# Side-chain changes in a minibinder against an AbiEi antitoxin domain protein

A site rich in arginine asks a binder to accommodate long, positively charged side chains while covering the nonpolar groups between them. The AbiEi antitoxin C-terminal domain-containing protein from Microbacterium presents such a surface, much of it built from loops. All structures and binding outcomes described here come from computation, and none from experiment.

Target sequence: MVSPFLYFPGERLSLAELTAACLDGLLTPIGEGFMPADAVETSWMRARSLAPLIGDRWAAVRVTAAWVHGAVELEPSRHHLQRASAERARAPRASGVITHDVRIAPADVLVIAGVRVASPERTLVDLARSADADDLAAARAWGGSDPALVASARAWLSRHPRFPYGRRADEVLATTARR

Starting minibinder, 63 residues: YMEELKKVVAEAVEEYDPDDDLDEAILDAFRAALGEDPDDKLPIREYEELIRLAYKLYEEKNA

The two are predicted to dock like this:
């Protein structure tokens, strides 16, 4: 499955050839691959770029999912993956990955470009409950620009009263909705 | 403290029913040990660390 707009090392071009194209200004890195420097960085492209990392057992979550959805402009330095399979999955052998072993429910997962990604509402919930200040800032910014998503995320929380740190997430989202 | 909560995790993993969800079993053990939801007493960073420990211990038990 080769995308005409996405190049992965070793498919059509070697890593050395792709790196040279970057130095010439023809390609730019995205996720695990490279895209033409003048191409639009869509949600499809962002999700597809993670395919070698995510495979069939993981989903992009948290700030990584927010990036795929366009809520975060810059690609995270470390991608967050969460187990999507019922079976435990061996973590990818990549230094830029943080894995979460608690299974994400299938209802909370979308498929974008053949890659599992946490839904926008679940992504917003996860950002809103985070201990990371940048994640909280992203939740507030995204929620401020999309009040319908805030309402959806708060409805999700009301349906999952036992979800860990859900009350904290709801408090963050409630203050975002007032804006 | 964390050492006591680590013992709670170890006990929950040992008693875990394979037909149940491990994360829910750990969460219930925390509620029992703390007397309330972890949201009120345990920072989420420490909670996530304890969850990772639970999965590590589970893996070792079933190796």
């Amino acid at each position: 499955m080769v995308s005409p707009f996405l190049y992965f090392p070793g498919e059509r071009l070697s890593l050395a050839e792709l790196t040279a194209a970057c130095l010439d200004g023809l390609l730019t890195p995205i996720g695990e691959g490279f895209m033409p420097a003048d191409a639009v960085e869509t949600s499809w492209m962002r999700a597809r770029s993670l395919a070698p990392l995510i495979g069939d057992r993981w989903a992009a979550v948290r700030v990584t999912a927010a990036w795929v959805h366009g809520a975060v402009e810059l690609e995270p330095s470390r991608h967050h993956l969460q187990r999507a399979s019922a079976e435990r999955a061996r973590a990818p052998r990549a230094s830029g990955v943080i894995t979460h072993d608690v299974r994400i429910a299938p209802a909370d997962v979308l498929v974008i470009a053949g890659v599992r990604v946490a839904s926008p509402e679940r992504t917003l919930v996860d950002l809103a409950r985070s201990a990371d200040a940048d994640d909280l800032a992203a939740a507030r910014a995204w929620g401020g620009s999309d009040p319908a998503l805030v309402a959806s995320a708060r409805a999700w929380l009301s349906r999952h009263p036992r979800f860990p740190y859900g009350r904290r997430a709801d408090e963050v989202l409630a203050t975002t909705a007032r804006r | 403290y964390m050492e006591e909560l680590k013992k709670v995790v170890a006990e929950a993993v040992e008693e875990y029913d394979p037909d149940d969800d491990l994360d829910e079993a750990i969460l219930d053990a925390f509620r029992a040990a703390l007397g309330e939801d972890p949201d009120d007493k345990l920072p989420i960073r420490e909670y996530e660390e304890l969850i990772r420990l639970a999965y590590k211990l589970y893996e070792e038990k079933n190796a």

In the starting model, the binder meets the target through helix 2, helix 3 and the loop joining them. Each variant is made from the incumbent, the best design so far, and is compared with it.

## The contact faces of helices 2 and 3

Ile44Tyr, in binder helix 3, gives a predicted loss. The isoleucine rests against target Arg129, Ala131 and Tyr165, whereas the tyrosine variant cannot be placed reliably on the target. A rigid aromatic ring may fit poorly in a space suited to an aliphatic chain.

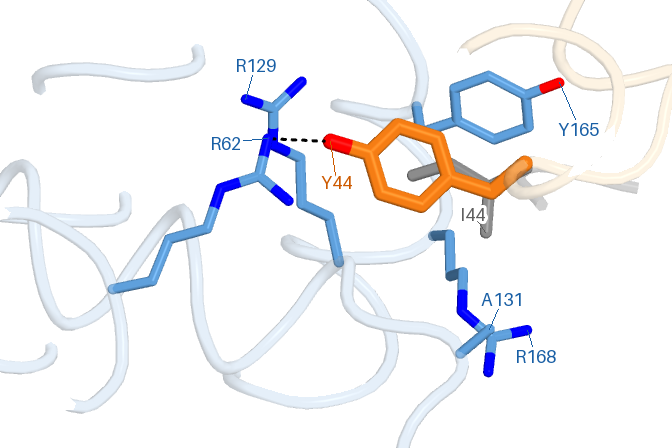
Ile44Tyr, with the old side chain in gray, the new one in orange, and target Arg62, Arg129, Ala131, Tyr165 and Arg168 in blue. In every panel, a dashed line is a polar contact in that particular model; some don't hold up in repeat predictions, and the text doesn't count them.

Asp23Trp, in helix 2, is inferior by the score. The aspartate lies against target Val102, and with tryptophan the binding geometry becomes uncertain. Although valine is a plausible partner for a nonpolar ring, the indole may be too bulky here.

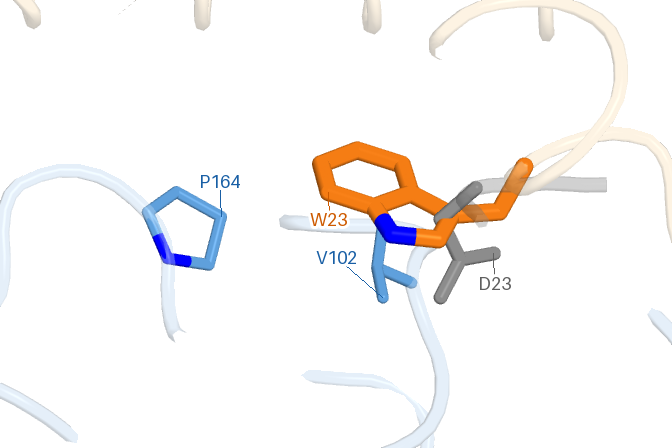
Asp23Trp with target Val102 and Pro164.

The helix 3 variant Glu48Phe is predicted to bind worse. Glutamate forms a salt bridge with target Arg62, which phenylalanine cannot reproduce, and no dependable complex emerges. The charge pair probably contributes more than added nonpolar surface can.

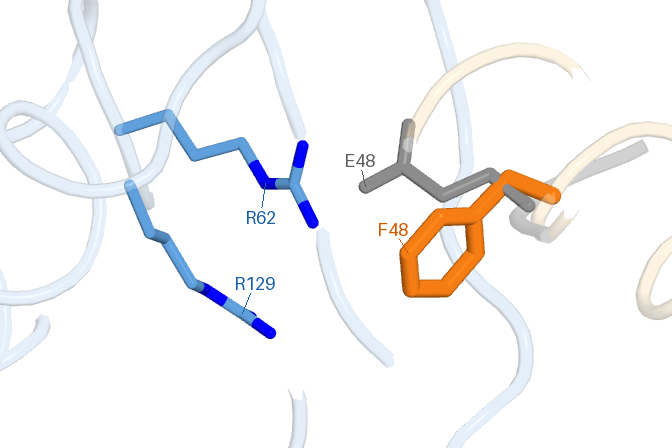
Glu48Phe laid onto the earlier design's pose, with target Arg62 and Arg129.

Tyr58Glu, farther along helix 3, produces a predicted gain and becomes the incumbent. The tyrosine has no persistent target partner, while the glutamate forms a salt bridge with target Arg88. Binder Glu59 already pairs with that arginine, so the gain plausibly reflects a more acidic patch facing its positive charge.

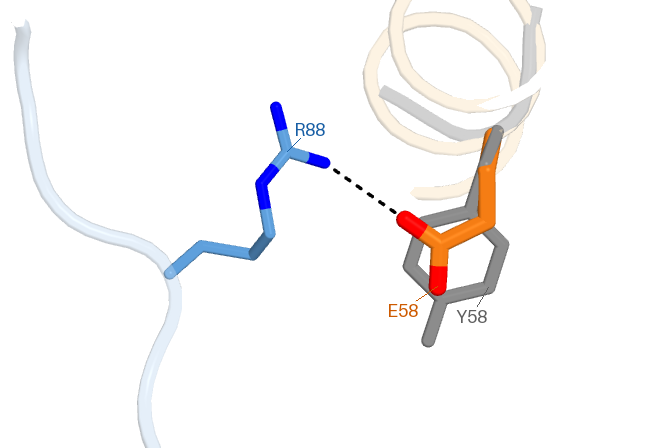
Tyr58Glu with target Arg88.

## The connecting loop and the body of helix 3

Asp37Lys reverses a charge in the binder's connecting loop and is inferior by the score. The aspartate makes no lasting target contact, yet the lysine variant lacks a well-defined binding position. No lost contact explains this, although extra positive charge may be unfavorable near an arginine-rich surface.

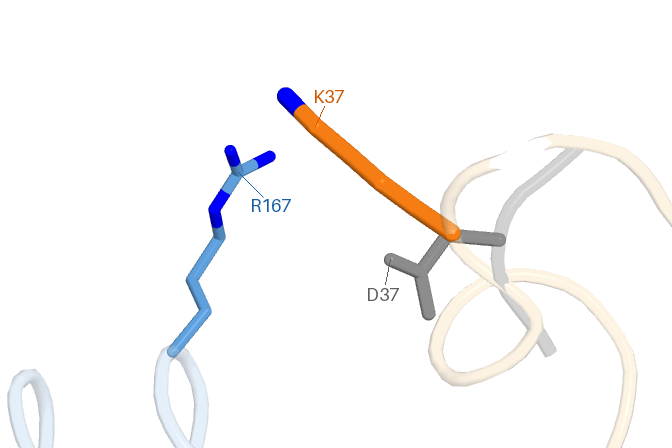
Asp37Lys with target Arg167.

Ile51Val, in helix 3, leaves predicted binding about the same, and the incumbent keeps isoleucine. Both side chains only graze target Val102, which may be why removing a methylene group matters little.

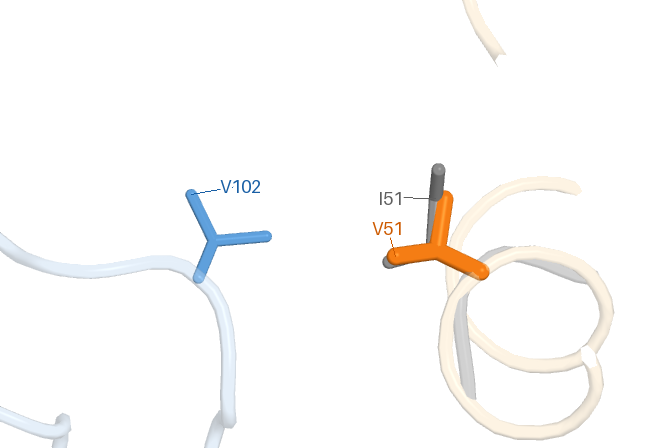
Ile51Val with target Val102.

Tyr47Met, on the same helix, causes a large predicted loss. The tyrosine lies against target Pro164 and Tyr165, while the methionine variant has no trustworthy placement. Aromatic rings pack well with proline and with other rings, and a flexible chain probably cannot replace that broad, flat surface.

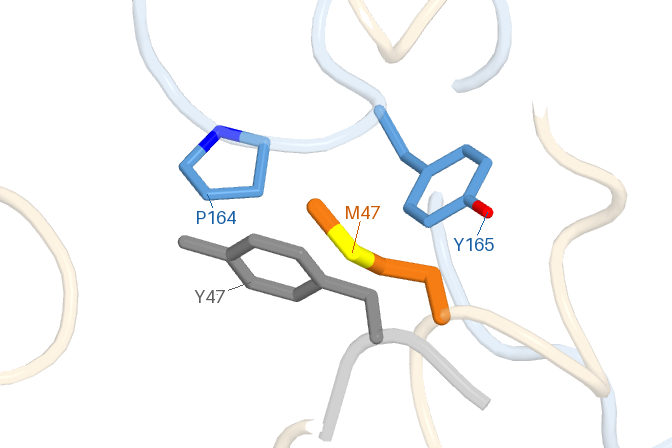
Tyr47Met with target Pro164 and Tyr165.

With Tyr55Lys, also in helix 3, the design is predicted to bind far worse. In the incumbent, this tyrosine sits against target Arg88, Asp101 and Val102; with lysine, the arrangement of the complex is unresolved. Lysine could in principle pair with the aspartate, but it gives up the ring's packing and may be repelled by the arginine.

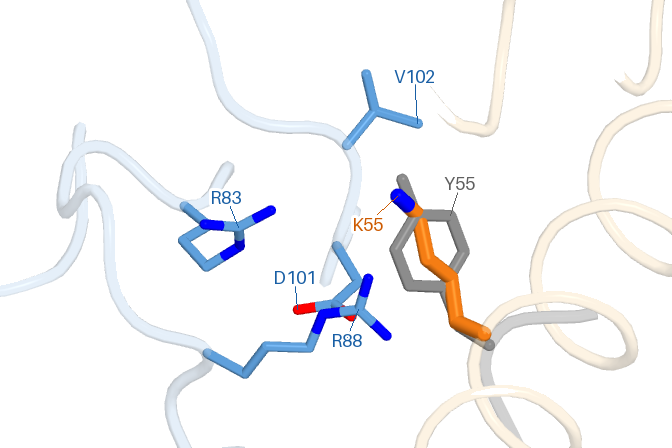
Tyr55Lys with target Arg83, Arg88, Asp101 and Val102.

Ile44Ala is far inferior by the score. It removes most of the side chain that meets target Arg129, Ala131 and Tyr165, and the binder no longer docks convincingly. Alanine is probably too small to fill this space, so both size and shape appear to matter at position 44.

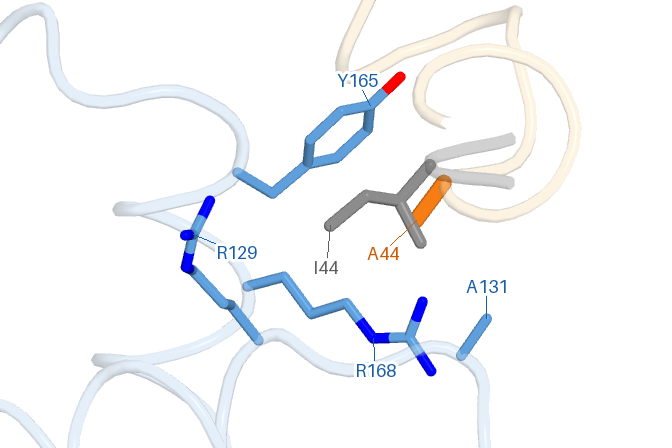
Ile44Ala with target Arg129, Ala131, Tyr165 and Arg168.

## The binder loop facing target Tyr165

A predicted loss follows the loop change Asp39Asn. Aspartate contacts target Tyr165 and hydrogen-bonds to its backbone, whereas the asparagine variant yields no reliable model of the complex. The side chains are similar in size, which suggests that the carboxylate matters, either as a stronger hydrogen-bond acceptor or as a negative charge.

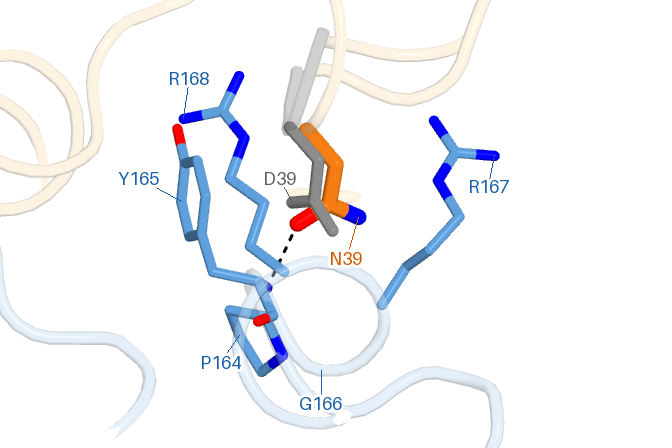
Asp39Asn with target Pro164, Tyr165, Gly166, Arg167 and Arg168.

Pro38Trp, at the neighboring position, brings a large predicted gain and is carried forward. Proline only brushes target Tyr165, while tryptophan settles against both Pro164 and Tyr165. Elsewhere, binder Leu27 gains contact with target Pro164 and binder Asp39 gains a salt bridge with target Arg167, while binder Glu24 and Asp28 lose their salt bridges with target Arg162. The benefit may therefore combine the ring's own packing with a wider adjustment of the interface.

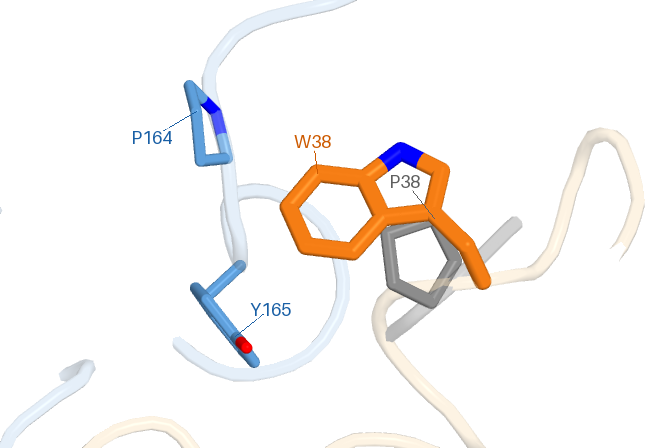
Pro38Trp with target Pro164 and Tyr165.

Pro43Gly, just before helix 3, is about level by the score and is not adopted. Proline makes marginal contact with target Tyr165, and glycine forms a backbone hydrogen bond to that residue. The greater flexibility of glycine may offset the value of this bond.

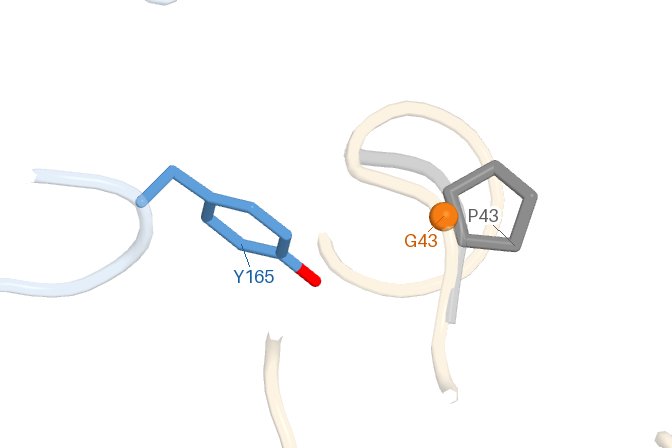
Pro43Gly with target Tyr165.

Trp38Tyr is superior by the score, so tyrosine replaces tryptophan in the incumbent. Where the indole lies against target Pro164 and Tyr165, the smaller ring makes only light contact with Pro164. These contacts do not account for the improvement.

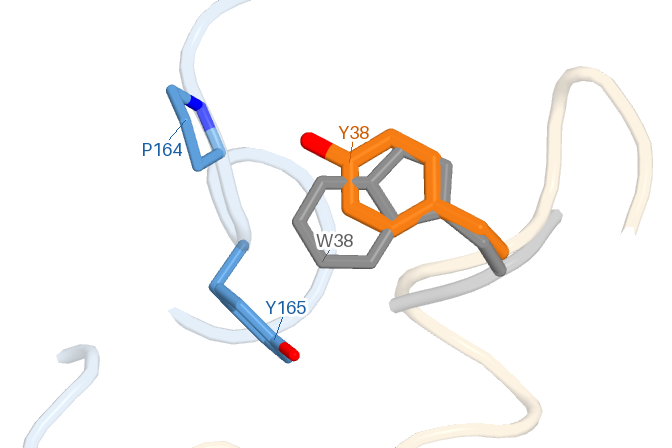
Trp38Tyr with target Pro164 and Tyr165.

Pro43Gly, now made with binder Tyr38 present, is predicted to bind worse, and proline stays. As before, a glancing contact with target Tyr165 gives way to a backbone hydrogen bond. The same exchange thus has different outcomes in the two backgrounds, perhaps because the loop depends more on proline's rigidity when position 38 is tyrosine.

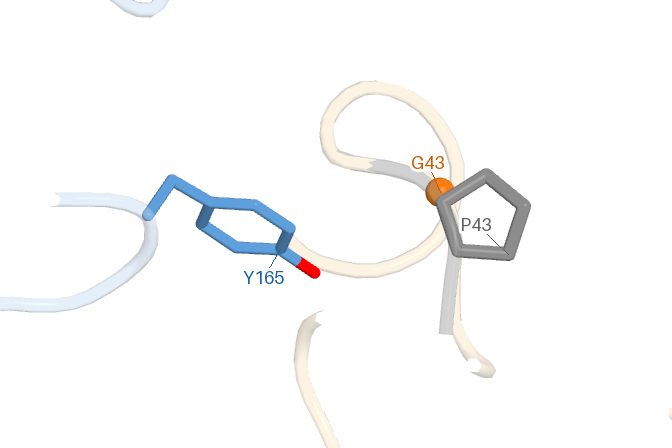
Pro43Gly shown beside target Tyr165.

## The amino terminus and the ends of helix 3

Tyr1Gly, at the binder's amino terminus, is predicted to bind better and is retained. Neither residue has a consistent contact with the target, so the interface offers no direct explanation.

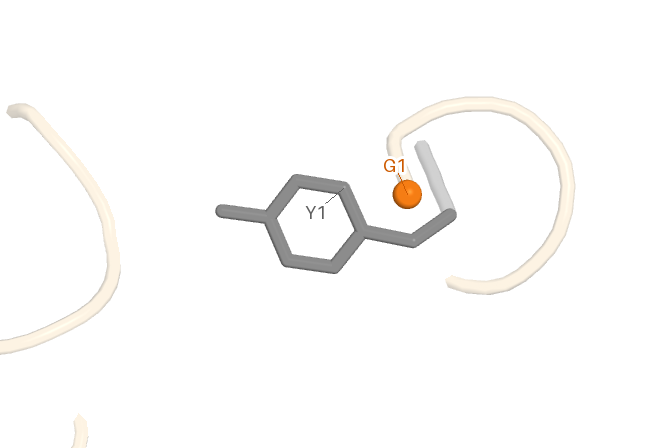
Tyr1Gly, with no target residue close enough to be drawn.

Ile44Met makes no appreciable difference to predicted binding, and isoleucine remains. Methionine preserves the contacts with target Arg129 and Tyr165 and meets Ser130 in place of Ala131. Together with the tyrosine and alanine variants, this suggests a preference for a medium-sized, nonaromatic hydrophobic side chain.

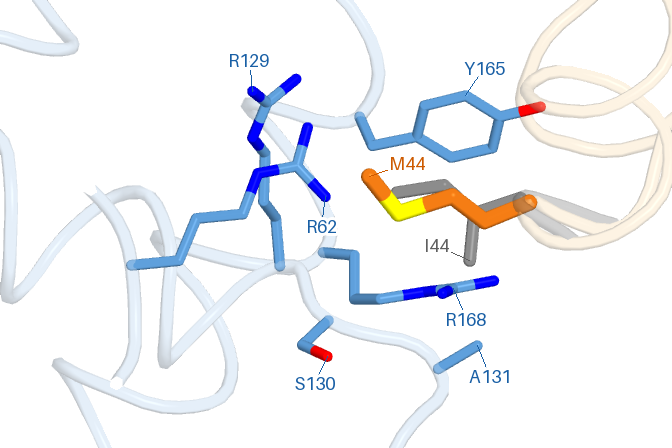
Ile44Met with target Arg62, Arg129, Ser130, Ala131, Tyr165 and Arg168.

Glu59Thr, toward the far end of helix 3, is comparable by the score, leaving the incumbent unchanged. The salt bridge with target Arg88 becomes a hydrogen bond to the same residue. A neutral polar partner may suffice because binder Glu58 still supplies a negative charge nearby.

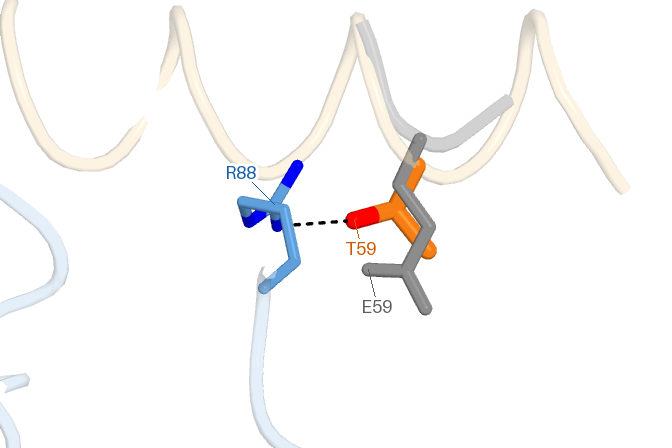
Glu59Thr with target Arg88.

## The assembled interface

The best design carries Tyr1Gly, Pro38Tyr and Tyr58Glu. It is predicted to bind far better than the starting design, and its interface is modelled with confidence.

Final sequence: GMEELKKVVAEAVEEYDPDDDLDEAILDAFRAALGEDYDDKLPIREYEELIRLAYKLEEEKNA

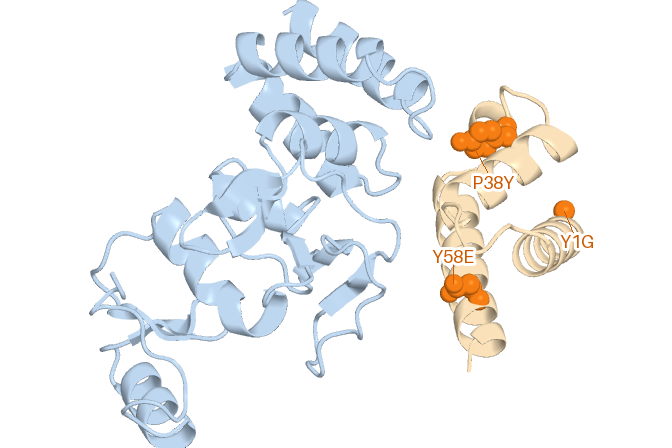
The whole final complex, with the target in pale blue, the binder in pale orange and the side chains that differ from the start as orange spheres.

The predictions favor a binder that combines fitted nonpolar packing with acidic partners for the target's arginines. On helix 3, they favor tyrosine at position 47 against target Pro164 and Tyr165, tyrosine at 55 against target Arg88, Asp101 and Val102, and isoleucine or methionine at 44. In the connecting loop, position 38 does better with an aromatic residue than with proline, and tyrosine is preferred to tryptophan. Glycine is preferred to tyrosine at position 1, for reasons the contacts do not reveal.

Carboxylates are favored at binder position 39, facing the target's Tyr165 backbone and Arg167, at 48 facing target Arg62, and at 58 facing target Arg88. Binder positions 51 and 59 are more tolerant, accepting valine and threonine respectively. The predictions argue against replacing the rings at 47 and 55 with flexible chains, putting a very small or aromatic residue at 44, or removing the charge at 39 or 48. They also disfavor tryptophan at 23, lysine at 37 and, when position 38 is tyrosine, glycine at 43.